# Side-chain changes in a minibinder against a bacterial FAS1-like dehydratase domain-containing protein

The target was a bacterial FAS1-like dehydratase domain-containing protein.

Target sequence: MADQSLVGYQFPSFRFKVEEGKIAEFAKAILCTDACYFDPEAARRQGFCALPAPPTFSTVSMHWHPPQEGNPLNLDLKRVLAGGNEWEYLRPVLAGEEFTVRSHIADVTCKRGAKGEMTLIVRETGFYDKQDQLALIARSTIIELPPPPPMDEHEVLPT

Starting binder sequence: NGKRRRLIRMIVKLKSPSYVPIYLPQLRNLAAVIKRIFGDRVKLKLSVDGDTIKLDIDIEFDEN

All structures were computer models, and all effects on binding were predicted from them rather than measured.

Trial 1. Ile11→Leu, in the binder's first strand, left predicted affinity about level with that of the starting design, which remained the parent (the best design so far). Both residues formed backbone hydrogen bonds with target Asn85 and Trp87 and rested against Glu86. Such strand pairing uses main-chain atoms, which probably explains why a similar side chain made little difference.

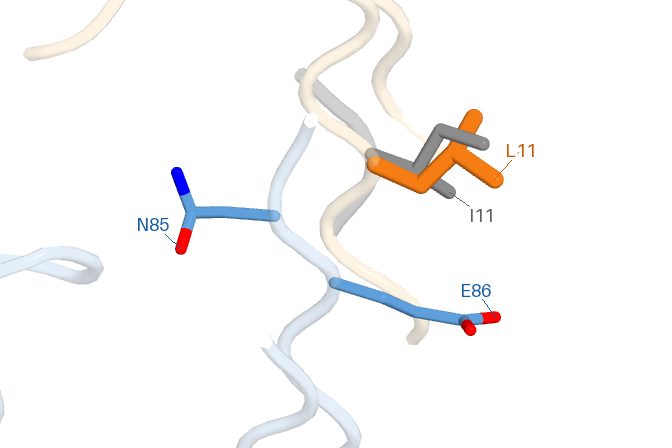
Ile11→Leu beside target Asn85 and Glu86, with the old side chain in gray, the new one in orange and target residues in blue. In every panel, a dashed line is a polar contact in that particular model; the text follows the consensus of the predictions, so the two can differ.

Trial 2. Tyr23→Lys, in the binder's first helix, was predicted to impair binding and was dropped. The tyrosine had lain against target Pro55, whereas the lysine could not be placed reliably in the model. Aromatic rings sit well against proline, and a flexible, charged chain may have been a poor substitute.

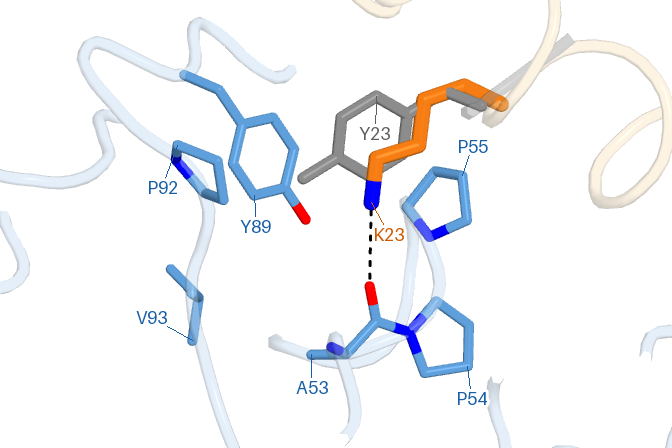
Tyr23→Lys with target Ala53, Pro54, Pro55, Tyr89, Pro92 and Val93.

Trial 3. Val12→Met, in the first strand, scored about the same as the parent and was not kept. Valine and methionine each touched target Pro55 and Tyr89. This nonpolar patch seemed to accept the longer side chain, but the extra length reached no new partner.

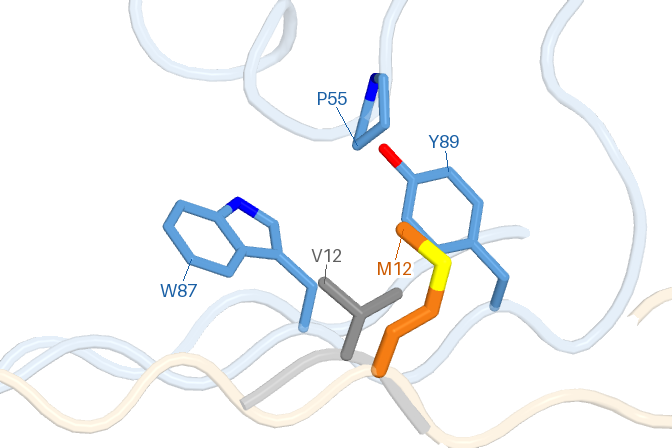
Val12→Met near target Pro55, Trp87 and Tyr89.

Trial 4. Ile8→Tyr, in the first strand, was predicted to improve binding, and the variant became the parent. Isoleucine had made no consistent contact with the target. Tyrosine lay along target Ala82, Gly83, Gly84 and Asn85 and formed a hydrogen bond with Asn85. Alanine and glycine leave a strand's backbone relatively exposed, so this stretch plausibly suited a flat ring with a polar tip.

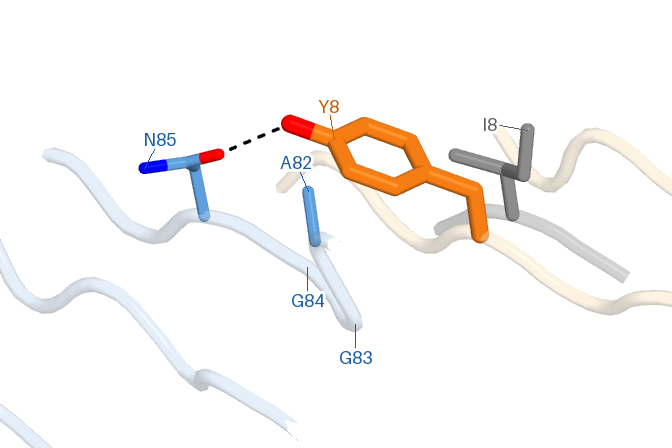
Ile8→Tyr alongside target Ala82, Gly83, Gly84 and Asn85.

Trial 5. Tyr23→Met, in the helix, was computed to be unfavorable, so tyrosine stayed. Methionine kept the contact with target Pro55 and added one with Tyr89, while binder Tyr19 gained a contact with target Arg91. These additions do not explain the decline, although the loss of a rigid aromatic ring may have mattered.

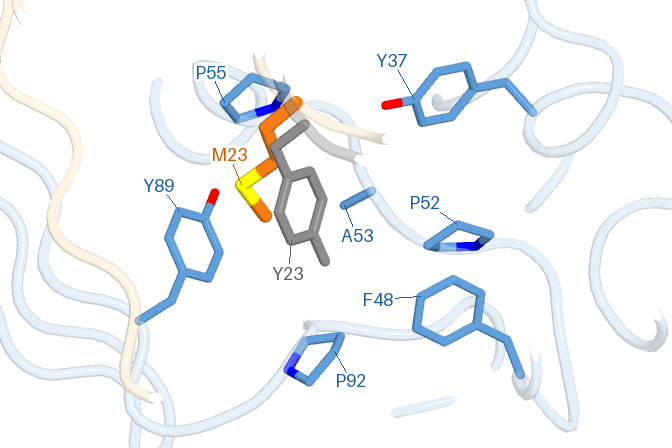
Tyr23→Met among target residues including Tyr37, Phe48, Pro55 and Tyr89.

Trial 6. With Met10→Leu, in the first strand, predicted affinity was lower, and the parent was retained. Methionine had leaned on target Trp87, and leucine touched both Trp87 and Asn85. The contacts alone give no reason for the result. Possibly the unbranched methionine fitted the tryptophan ring better than the branched leucine did.

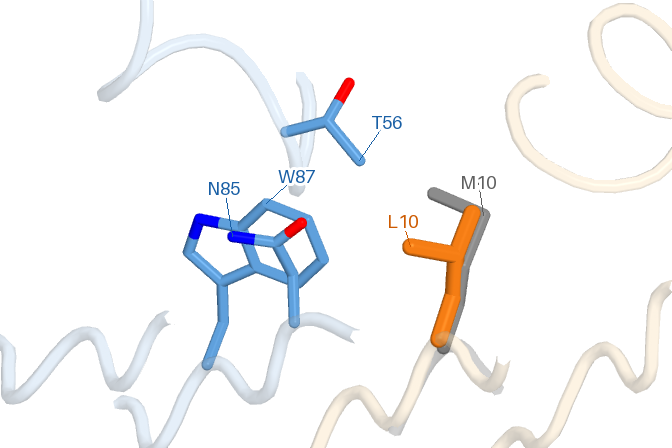
Met10→Leu with target Thr56, Asn85 and Trp87.

Trial 7. Ile22→Lys, in the helix, scored below the parent and was set aside. Both side chains met target Phe48, but a charged residue is probably a poorer neighbor for that ring than a compact hydrophobic one. Binder Lys13 also ceased to lie near the similarly charged target Arg139, though any relief from repulsion was apparently too small to compensate.

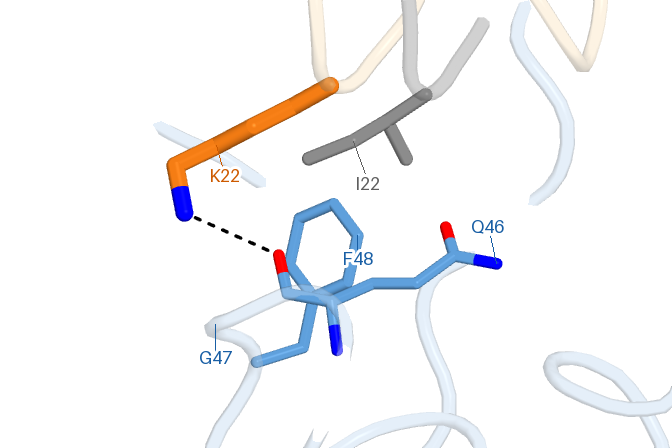
Ile22→Lys near target Gln46, Gly47 and Phe48.

Trial 8. The predicted effect of Tyr8→Phe, in the first strand, was negative, and the parent kept its tyrosine. Without the hydroxyl, the hydrogen bond to target Asn85 disappeared, and a ring that had spanned target Ala82 through Asn85 now only grazed Ala82. This suggests that the hydroxyl helped hold the whole ring against the strand.

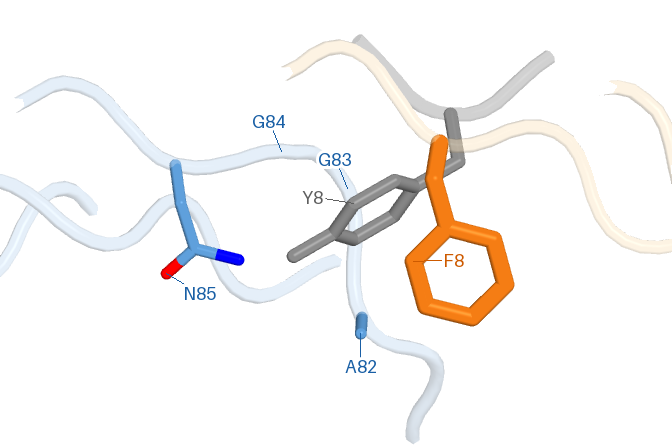
Tyr8→Phe alongside target Ala82, Gly83, Gly84 and Asn85.

Trial 9. Lys15→Pro, in the loop after the first strand, was predicted to improve binding greatly and was carried forward with Tyr8. Lysine had touched target Leu90 and made a backbone hydrogen bond with Tyr89. Proline, which has no amide hydrogen, lacked that bond but nestled against target Tyr89, Leu90 and Arg91. Its ring restricts the backbone, so a stiffer loop and a broader fit may together have outweighed the lost bond.

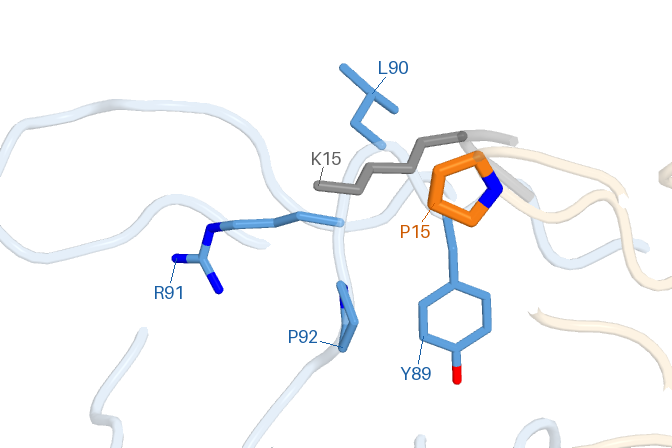
Lys15→Pro with target Tyr89, Leu90, Arg91 and Pro92.

Trial 10. Arg36→Val, further along the helix, was computed to be neutral and was not adopted. Arginine had only brushed target Leu31, and valine had no lasting target contact. Elsewhere, binder Val33 lost its contact with target Ile30, and binder Arg4 came near the like charge of target Lys115, with no evident net cost.

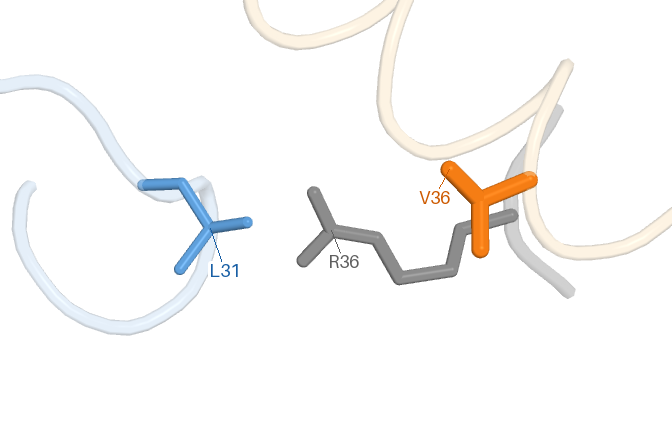
Arg36→Val near target Leu31.

Trial 11. Arg36→Glu also left predicted affinity essentially unchanged, and the parent stood. The faint contact with target Leu31 vanished, and glutamate found no regular partner. Since positive, nonpolar and negative side chains all fared alike, this helix position probably lay at the margin of the interface.

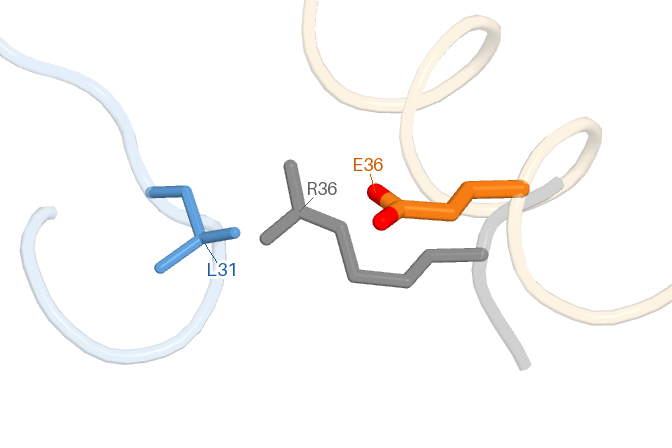
Arg36→Glu near target Leu31.

Trial 12. Ile11→Gln, in the first strand, scored level with the parent, so isoleucine was retained. Glutamine gave up the contact with target Glu86 but preserved the backbone hydrogen bonds to Asn85 and Trp87. The side-chain contact therefore appeared to contribute little.

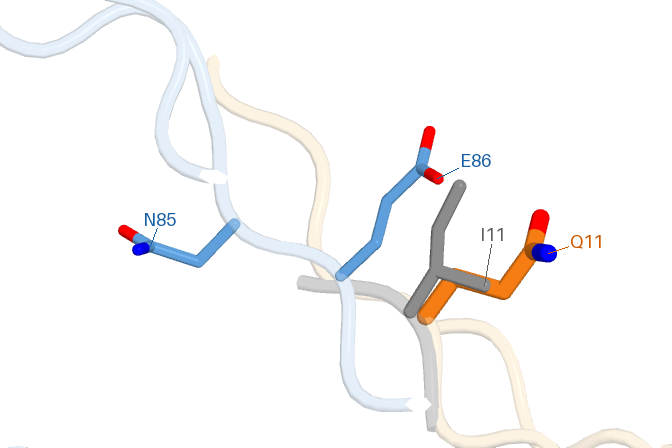
Ile11→Gln beside target Asn85 and Glu86.

Trial 13. The predicted effect of Ile11→Trp was negligible, and the parent was unchanged. Despite its size, tryptophan did not maintain isoleucine's contact with target Glu86, while the main chain still paired with Asn85 and Trp87. Aliphatic, polar and aromatic residues had now performed similarly here, consistent with a position that works through its backbone.

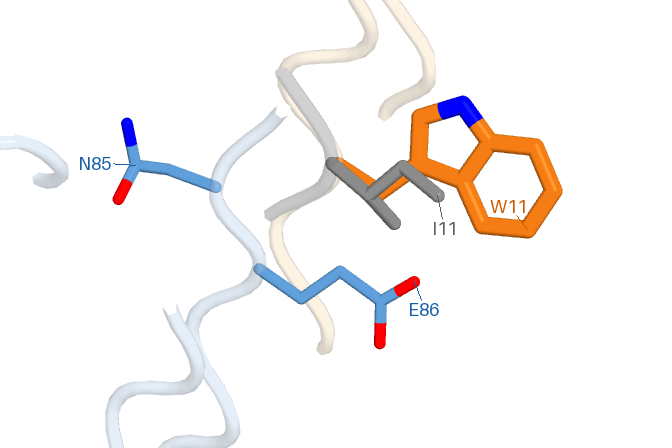
Ile11→Trp beside target Asn85 and Glu86.

Trial 14. Tyr23→Phe, in the helix, was computed to be favorable and joined Tyr8 and Pro15 in the parent. Tyrosine had by this stage touched target Phe48 and Pro55, and phenylalanine reached Tyr37 and Pro52 as well. Binder Gln26 gained a hydrogen bond to the backbone of target Thr56, and binder Leu27 met target Pro55, although binder Leu14 eased away from target Tyr89. Removing the hydroxyl probably let the ring settle among the aromatic and proline side chains. The same change had been unfavorable at position 8, where the tyrosine had a hydrogen-bonding partner on the target.

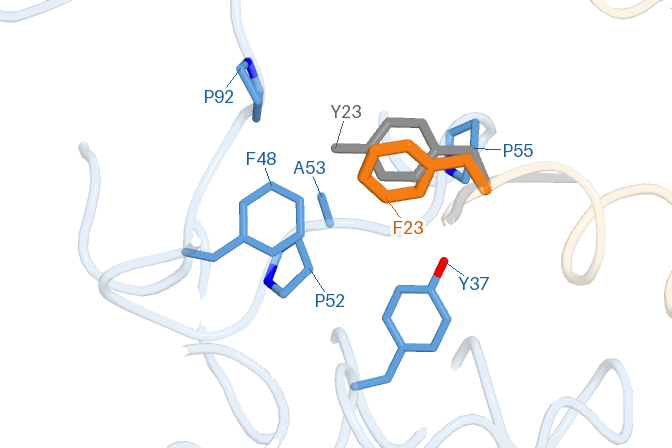
Tyr23→Phe among target residues including Tyr37, Phe48, Pro52 and Pro55.

Trial 15. Phe23→Ile scored far below the parent and was discarded. Isoleucine kept the contact with target Pro55 but lost those with Tyr37, Phe48 and Pro52. Binder Gln26 lost its hydrogen bonds to target Thr56, and binder Val12 parted from target Trp87. New contacts from binder Ile22 to target Gln46 and from binder Gln26 to target Cys32 did not make up the difference. A shorter, branched side chain seemingly could not fill the ring's space.

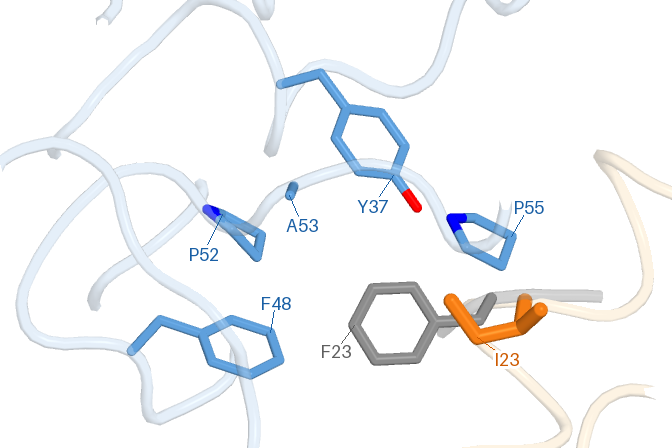
Phe23→Ile among target Tyr37, Phe48, Pro52, Ala53 and Pro55.

Trial 16. With Leu14→Asp, in the loop after the first strand, predicted affinity was much lower, and leucine stayed. Leucine had only skimmed target Tyr89, and aspartate made no stable contact, yet the binder shifted on the target. Binder Tyr8 left target Ala82 and Gly83 and met Trp87, while binder Arg6 lost target Leu81. Binder Leu7 now formed a backbone hydrogen bond with target Asn85, and binder Ile22 touched target Gly47. Leucine's slight direct contact hardly accounts for so large an effect. It may instead have supported the binder's own shape in a way that a short, charged residue could not.

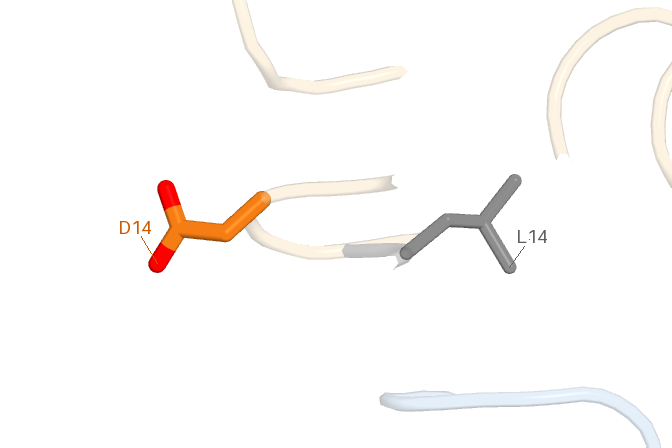
Leu14→Asp, with the old binder laid onto the new pose and no target residue close enough to be drawn.

Trial 17. Arg6→Tyr, early in the first strand, made no appreciable difference to predicted binding and was not carried forward. Both residues lay against target Leu81. Tyrosine added a hydrogen bond to the backbone of target Ala82, and binder Asn29 gained one to the backbone of target Leu31. New hydrogen bonds often just replace bonds to water, which may be why these brought no clear benefit.

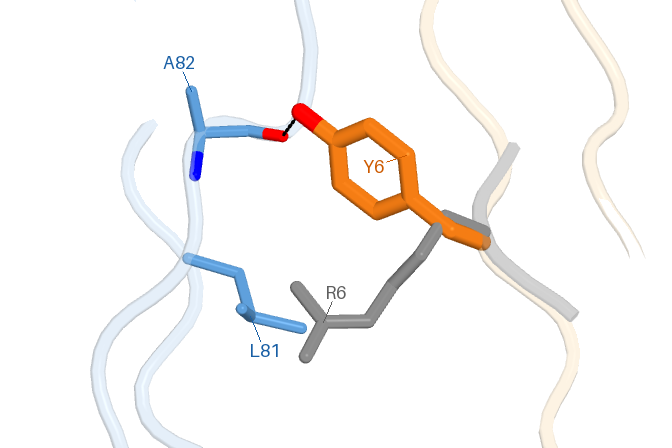
Arg6→Tyr beside target Leu81 and Ala82.

Trial 18. Asn29→Ala, in the helix, scored on a par with the parent, which was retained. Asparagine had touched target Leu31 and Cys32, whereas alanine reached only Cys32. Binder Leu30 meanwhile gained a contact with target Ile30. Either the loss and the gain offset each other, or neither mattered much.

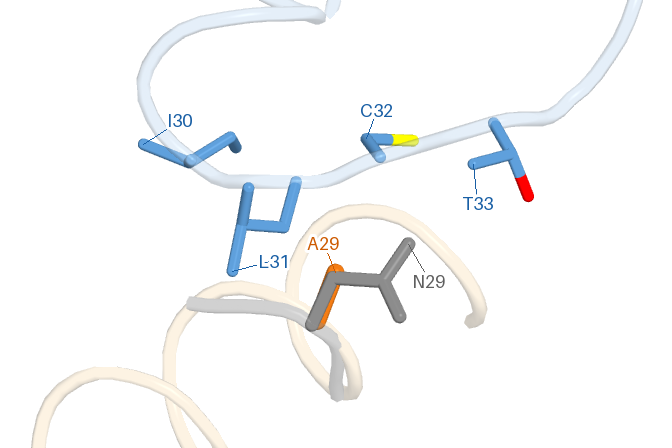
Asn29→Ala near target Ile30, Leu31, Cys32 and Thr33.

The best design overall was the parent established in trial 14, carrying Ile8→Tyr, Lys15→Pro and Tyr23→Phe. It scored far above the starting design, and its interface was predicted with confidence.

Final binder sequence: NGKRRRLYRMIVKLPSPSYVPIFLPQLRNLAAVIKRIFGDRVKLKLSVDGDTIKLDIDIEFDEN

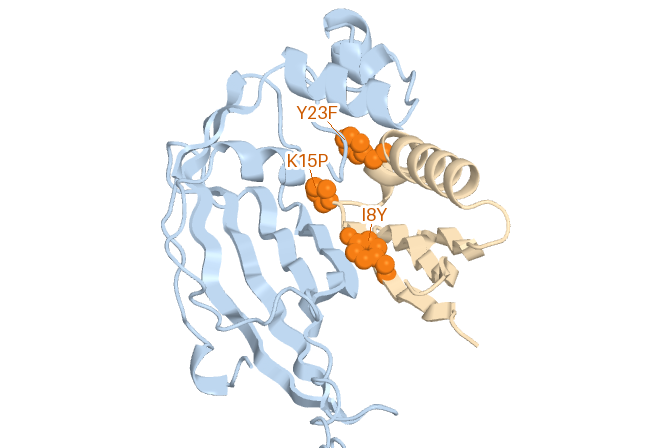
The whole final complex, with the target in pale blue, the binder in pale orange and the side chains that differ from the start as orange spheres.

Against this target, the predictions favored a binder that paired one strand with the target's strand from Gly83 to Tyr89, through the backbones of binder residues 9, 11 and 13. Position 11 tolerated every side chain tried. Other binder positions were more selective: tyrosine was preferred at 8, covering the target's glycines and bonding to its Asn85, methionine did better than leucine at 10 against target Trp87, and proline did far better than lysine at 15 beside target Tyr89 to Arg91. Either valine or methionine served at 12.

On the binder's helix, the predictions favored phenylalanine at 23, among target Tyr37, Phe48, Pro52 and Pro55, and the hydrophobic isoleucine at 22, against target Phe48. Binder Gln26 supplied hydrogen bonds to target Thr56, though it was never varied. The changes tried at binder positions 6, 29 and 36 offered no clear gain. The predictions argued against removing the hydroxyl at 8 or placing lysine at 22, against any of the non-aromatic residues tried at 23, especially isoleucine, and strongly against aspartate in place of Leu14, even though that leucine scarcely met the target.